Scientist: The target is regucalcin from Lachnospiraceae: MKHRRDVIATGLQLGEGCIWDQARNKVHFVDIEGFTIYSYSLHDKTLEAFNMGDYVGCIALNDQGDLIAAVRNKIIRLNLSTGMQEPVMQISLPAHIRFNDGKLDPYGNLWVGTMAIDQNHPKAQGAGSLYCIKEGRVISKYDGFTISNGLVWNPSGDKFYHIDTPAQKIDVYDVVEEGVLSNKKTAVSIDEKEGAPDGMCMDGRGQLWVAMWGGGKVQCYDPGTGAKIKEVQVPDPNVSCCIIGGGNKNLLFVTTAQDEHNNLGKLYMFTGDHMQEEWY

The starting design is an 89-residue minibinder: DKKKSDRQSRRIYEKILKEFRREGVSEEVEEEFKPIAGQKLREVDRESFSRVSKIRIKILGRRYKLPKEQVARLVEKVEELDEEEKEED

How does it sit?

Colleague: All structures and outcomes here are computed, not measured. The binder lies mainly against target loops. Ile36, on its second helix, packs on the target's Pro155 and Ser156. From its third helix, Arg51 forms a salt bridge with Asp158, Val52 and Ile55 pack on that aspartate, Arg56 meets Ser156, and Ile59 covers Pro106 and Tyr107. The binder's Arg62 reaches Tyr107, Asn109 and Glu178.

Scientist: What does Ile55 to Leu do, where the binder touches the target's Asp158?

Colleague: The prediction is essentially unchanged. Leucine keeps that contact and adds the target's Val175, while the binder's Arg51 loses its salt bridge. Isoleucine stays.

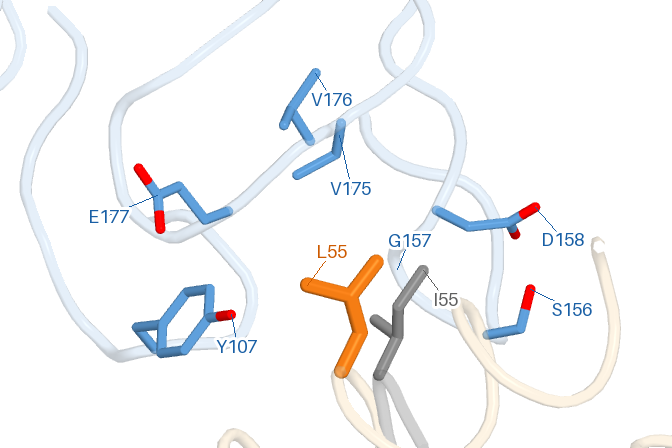
Ile55 to Leu near the target's Asp158 and Val175, with the old side chain gray, the new one orange and target residues blue. Only one of the repeated predictions is pictured each time, with dashes for its possible hydrogen bonds; the text goes by what most predictions agree on, which may be fewer bonds.

Scientist: And Ser48 to Lys with Arg56 to Met, both on the third helix? Ser48 has no stable contact, and Arg56 rests on the target's Ser156.

Colleague: The modelled interface improves, making this the running best. Lys48 finds no steady partner, and Met56 still packs on Ser156. The pose shifts: the binder's Arg62 pairs with the target's Asp63, and Arg51 leaves Asp158. Neither mutation can be credited alone.

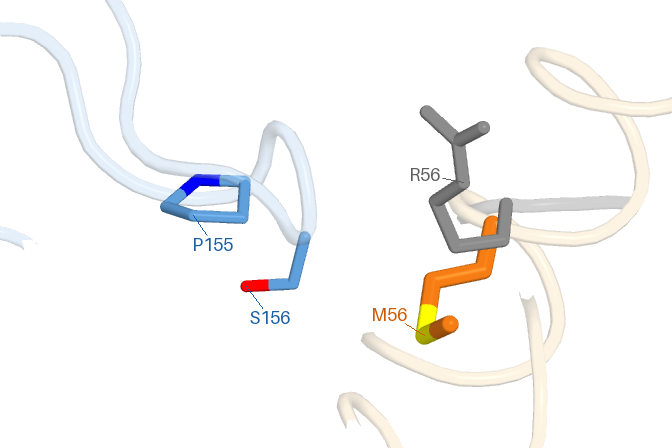
Arg56 to Met beside the target's Pro155 and Ser156.

Scientist: Besides that salt bridge, the binder's Arg62 packs on the target's Tyr107 and hydrogen-bonds to its backbone. What about Arg62 to Tyr?

Colleague: It comes out ahead in the prediction and is carried forward. Tyrosine keeps both Tyr107 contacts and adds the target's Gly108, while the binder's Lys65 takes over Asp63 and Ile59 regains Tyr107. A flat ring probably suits the backbone exposed at a glycine.

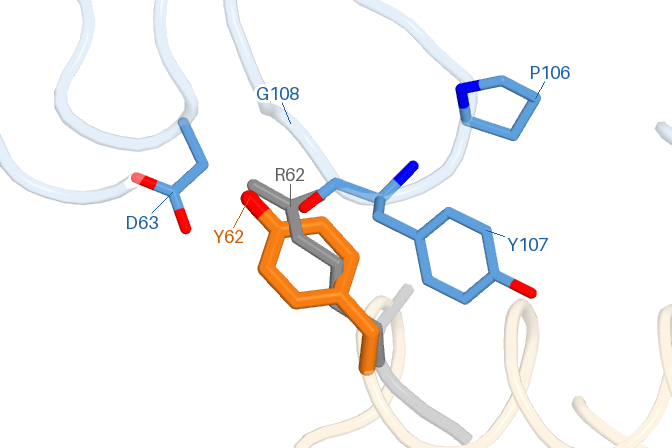
Arg62 to Tyr among the target's Asp63, Tyr107 and Gly108.

Scientist: Then Tyr62 to Trp, against the same Tyr107 and Gly108?

Colleague: That mutant is inferior by the score. Tryptophan makes the same contacts, so they don't explain it; perhaps the larger ring fits less comfortably.

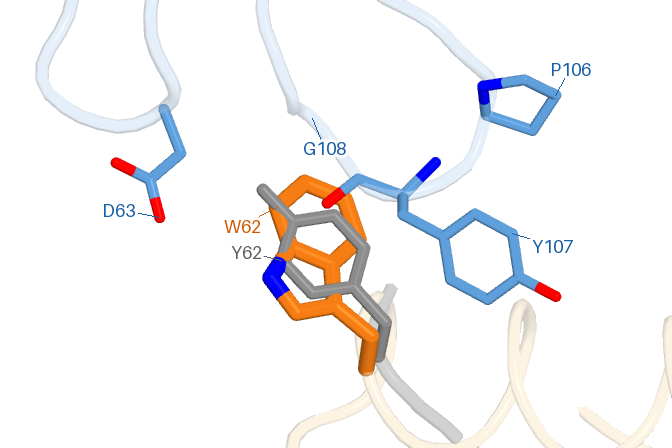
Tyr62 to Trp by the target's Tyr107 and Gly108.

Scientist: The binder's Ile55 now lies on the target's Gly157 and Asp158. How does Ile55 to Arg fare?

Colleague: The modelled interface deteriorates. Arginine adds hydrogen bonds to the backbone of the target's Val175 and Val176, but the binder loses Val52's packing, Tyr62's hydrogen bond and Lys65's salt bridge. The long side chain may unsettle its neighbors.

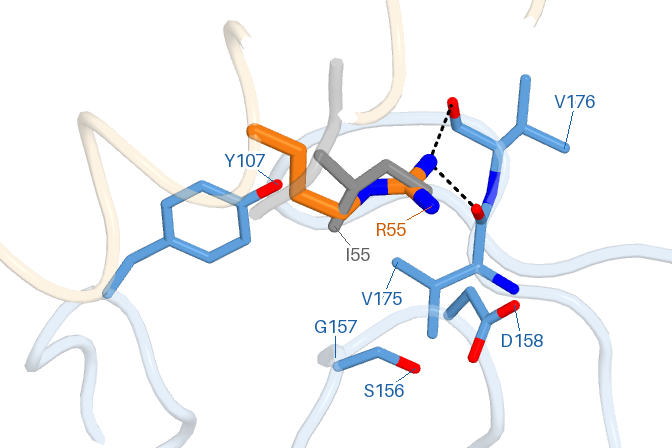
Ile55 to Arg near the target's Asp158, Val175 and Val176.

Scientist: What about Ile36 to Asp, where the second helix packs on the target's Pro155 and Ser156?

Colleague: It comes out far behind in the prediction. Aspartate holds no lasting contact. A short, charged group is probably a poor substitute for hydrocarbon against a proline ring.

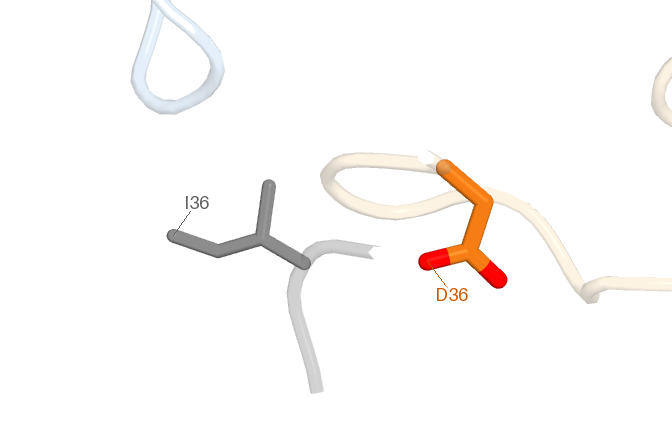
Ile36 to Asp, with the old binder laid onto the new pose and no target residue close enough to draw.

Scientist: On that helix, Lys40 forms a salt bridge with the target's Asp158 in the running best. And Lys40 to Arg?

Colleague: The modelled interface improves greatly, and this becomes the running best. The bridge persists with no new partner. Arginine's flat guanidinium group can engage both carboxylate oxygens, which may give better geometry.

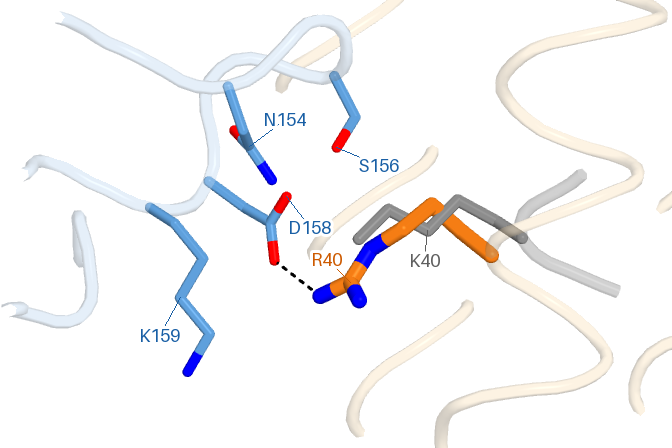
Lys40 to Arg near the target's Ser156 and Asp158.

Scientist: What happens with Ile59 to Ser, where the binder covers the target's Pro106 and Tyr107?

Colleague: It is computed to be unfavorable. Serine touches only Pro106, although the binder's Lys58 now meets Tyr107. Those two rings likely prefer a substantial nonpolar partner.

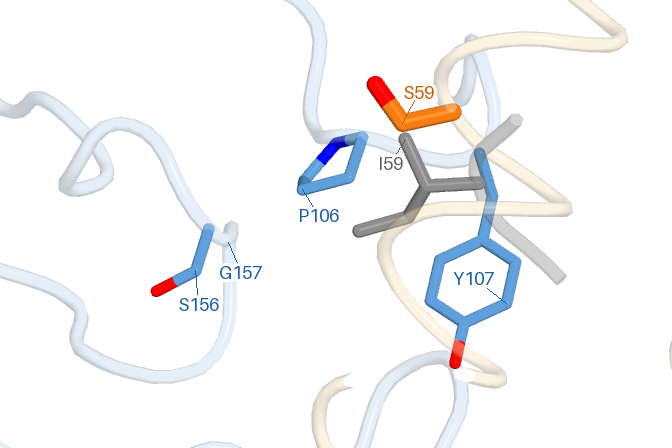
Ile59 to Ser beside the target's Pro106 and Tyr107.

Scientist: And Arg40 to Met, at the salt bridge with the target's Asp158?

Colleague: That is far inferior by the score. Methionine makes no steady contact. It is long but neutral, which suggests that this position needs positive charge.

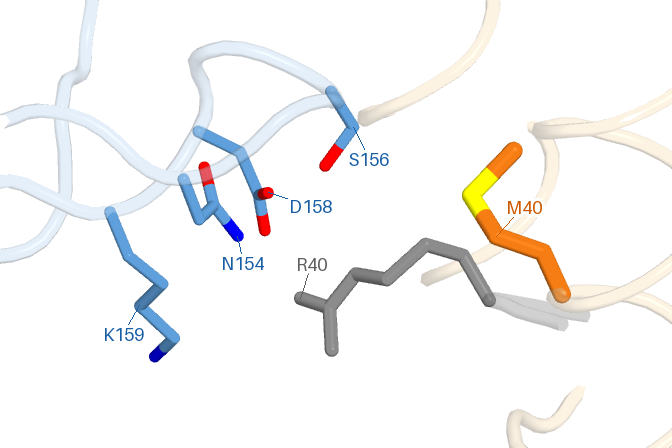
Arg40 to Met near the target's Asp158.

Scientist: The binder's Arg63, on the third helix, has no regular target partner. What does Arg63 to Lys do?

Colleague: It is computed to be about neutral and isn't kept. Lysine has no partner either, and the charge is conserved.

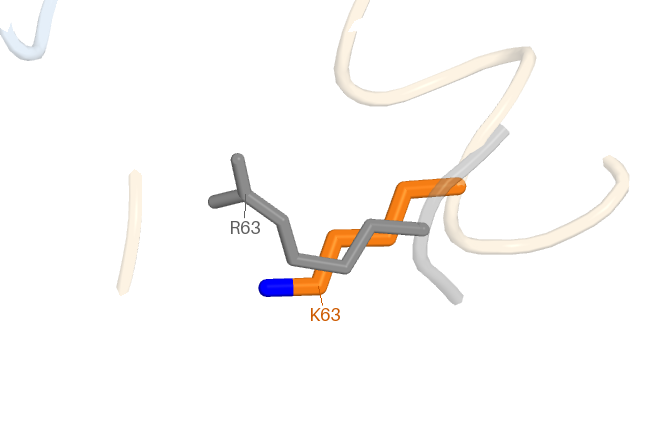
Arg63 to Lys, with no target residue near enough to show.

Scientist: Suppose Ile36 to Val comes with Ile59 to Ser. The isoleucines touch the target's Pro155 and Ser156, and Pro106 and Tyr107, respectively.

Colleague: The pair comes out behind in the prediction. Val36 retains both contacts. Ser59 hydrogen-bonds to the backbone of Pro106 but again loses Tyr107. Serine alone is already unfavorable, so it could account for this; valine's own effect is unresolved.

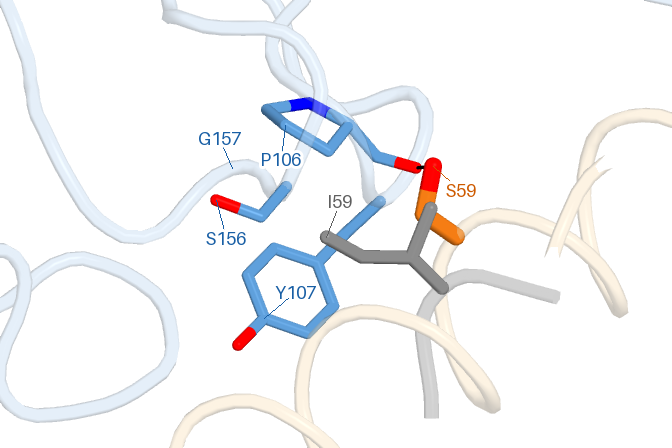
Ile59 to Ser in the double mutant, by the target's Pro106 and Tyr107.

Scientist: How about Ile55 to Leu, on the target's Asp158, combined with Arg63 to Lys, which starts without a contact?

Colleague: They finish level by the score, so the running best stands. Leu55 packs on Asp158 and Lys63 remains free, consistent with two conservative swaps.

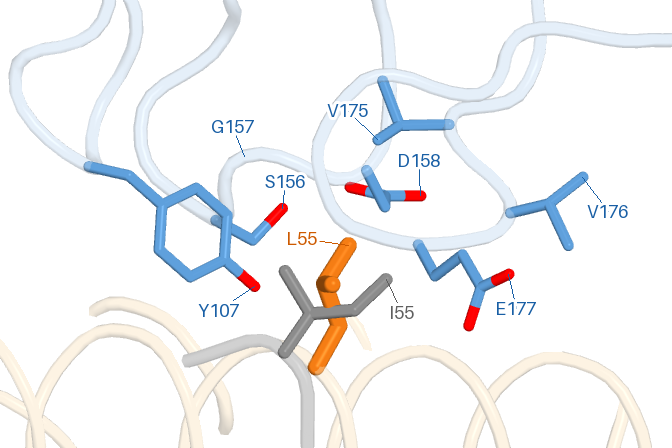
Ile55 to Leu in the double mutant, near the target's Asp158.

Scientist: Gly38, on the binder's second helix, has no steady contact. And Gly38 to Arg?

Colleague: The modelled interface is about as good as before, and glycine stays. Arg38 doesn't engage the target. The binder's Arg40 gains packing and a hydrogen bond with the target's Ser156, without evident benefit.

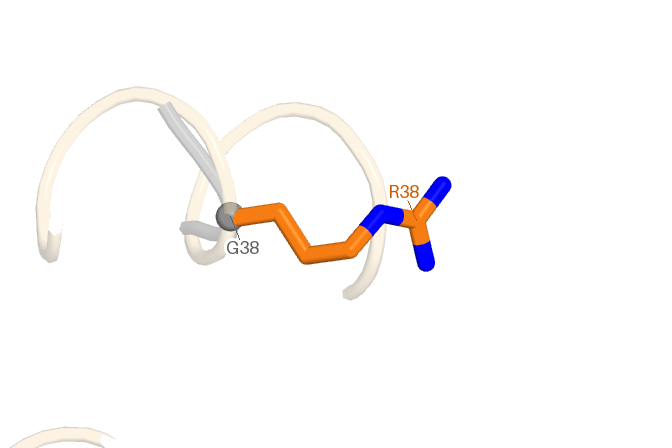
Gly38 to Arg, with no target residue close enough to appear.

Scientist: What about Tyr62 to Arg, putting the original residue where the ring lies on the target's Tyr107 and Gly108?

Colleague: The reversal is computed to be unfavorable. Arginine packs on Tyr107 and hydrogen-bonds to its backbone, but misses Gly108. Since tryptophan reaches Gly108 and also trails, tyrosine's particular shape seems to matter.

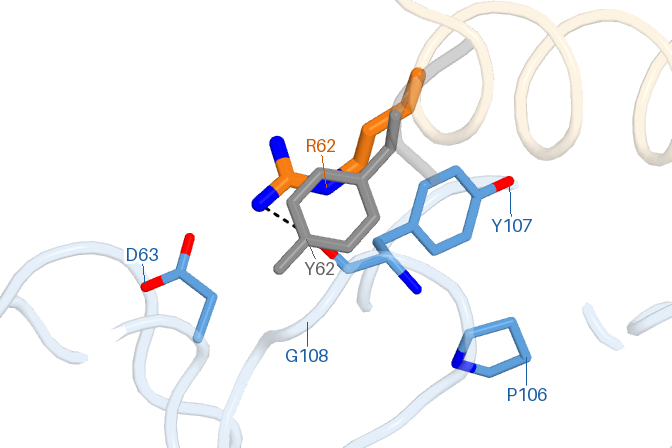
Tyr62 to Arg by the target's Tyr107 and Gly108.

Scientist: And Ile59 to Gln, over the target's Pro106 and Tyr107?

Colleague: The modelled interface deteriorates. Glutamine keeps both contacts and adds packing and a backbone hydrogen bond at the target's Gly157. As with serine, a polar group apparently cannot replace isoleucine's nonpolar surface.

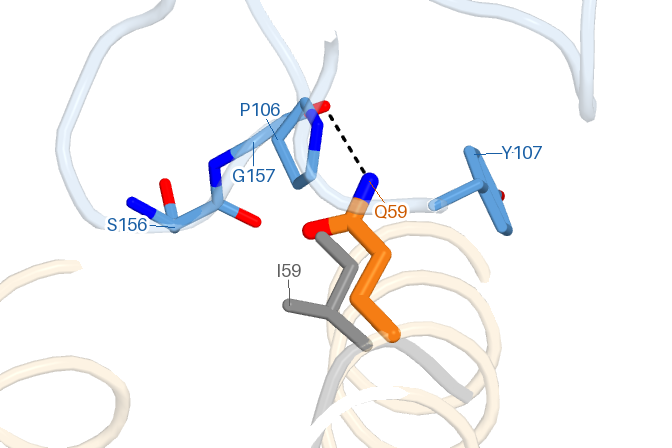
Ile59 to Gln near the target's Pro106, Tyr107 and Gly157.

Scientist: Which design is best overall?

Colleague: The one carrying Lys40 to Arg, Ser48 to Lys, Arg56 to Met and Arg62 to Tyr. It is far superior to the start by the score, with a confidently predicted interface. Its sequence is: DKKKSDRQSRRIYEKILKEFRREGVSEEVEEEFKPIAGQRLREVDREKFSRVSKIMIKILGYRYKLPKEQVARLVEKVEELDEEEKEED

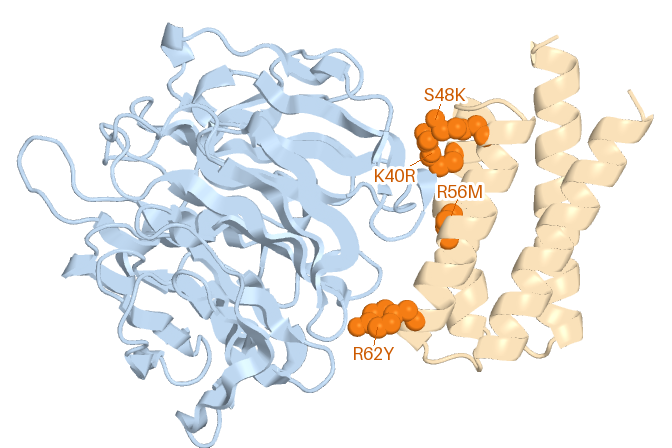
The final complex, with the target pale blue, the binder pale orange and the changed side chains as orange spheres.

Scientist: So what does this target want from a binder?

Colleague: The predictions favor arginine at binder position 40 facing the target's Asp158, isoleucine at 36 against Pro155 and Ser156, isoleucine at 59 over Pro106 and Tyr107, and tyrosine at 62 on Tyr107 and Gly108. The binder's Val52 and either isoleucine or leucine at 55 pack on Asp158. Met56 on Ser156 and Lys48, which pairs with the target's Asp174 in the final model, are supported only together.

The predictions disfavor losing the charge at 40, aspartate at 36, polar residues at 59, arginine at 55, and arginine or tryptophan at 62. Extra hydrogen bonds don't appear to repay poorer nonpolar packing.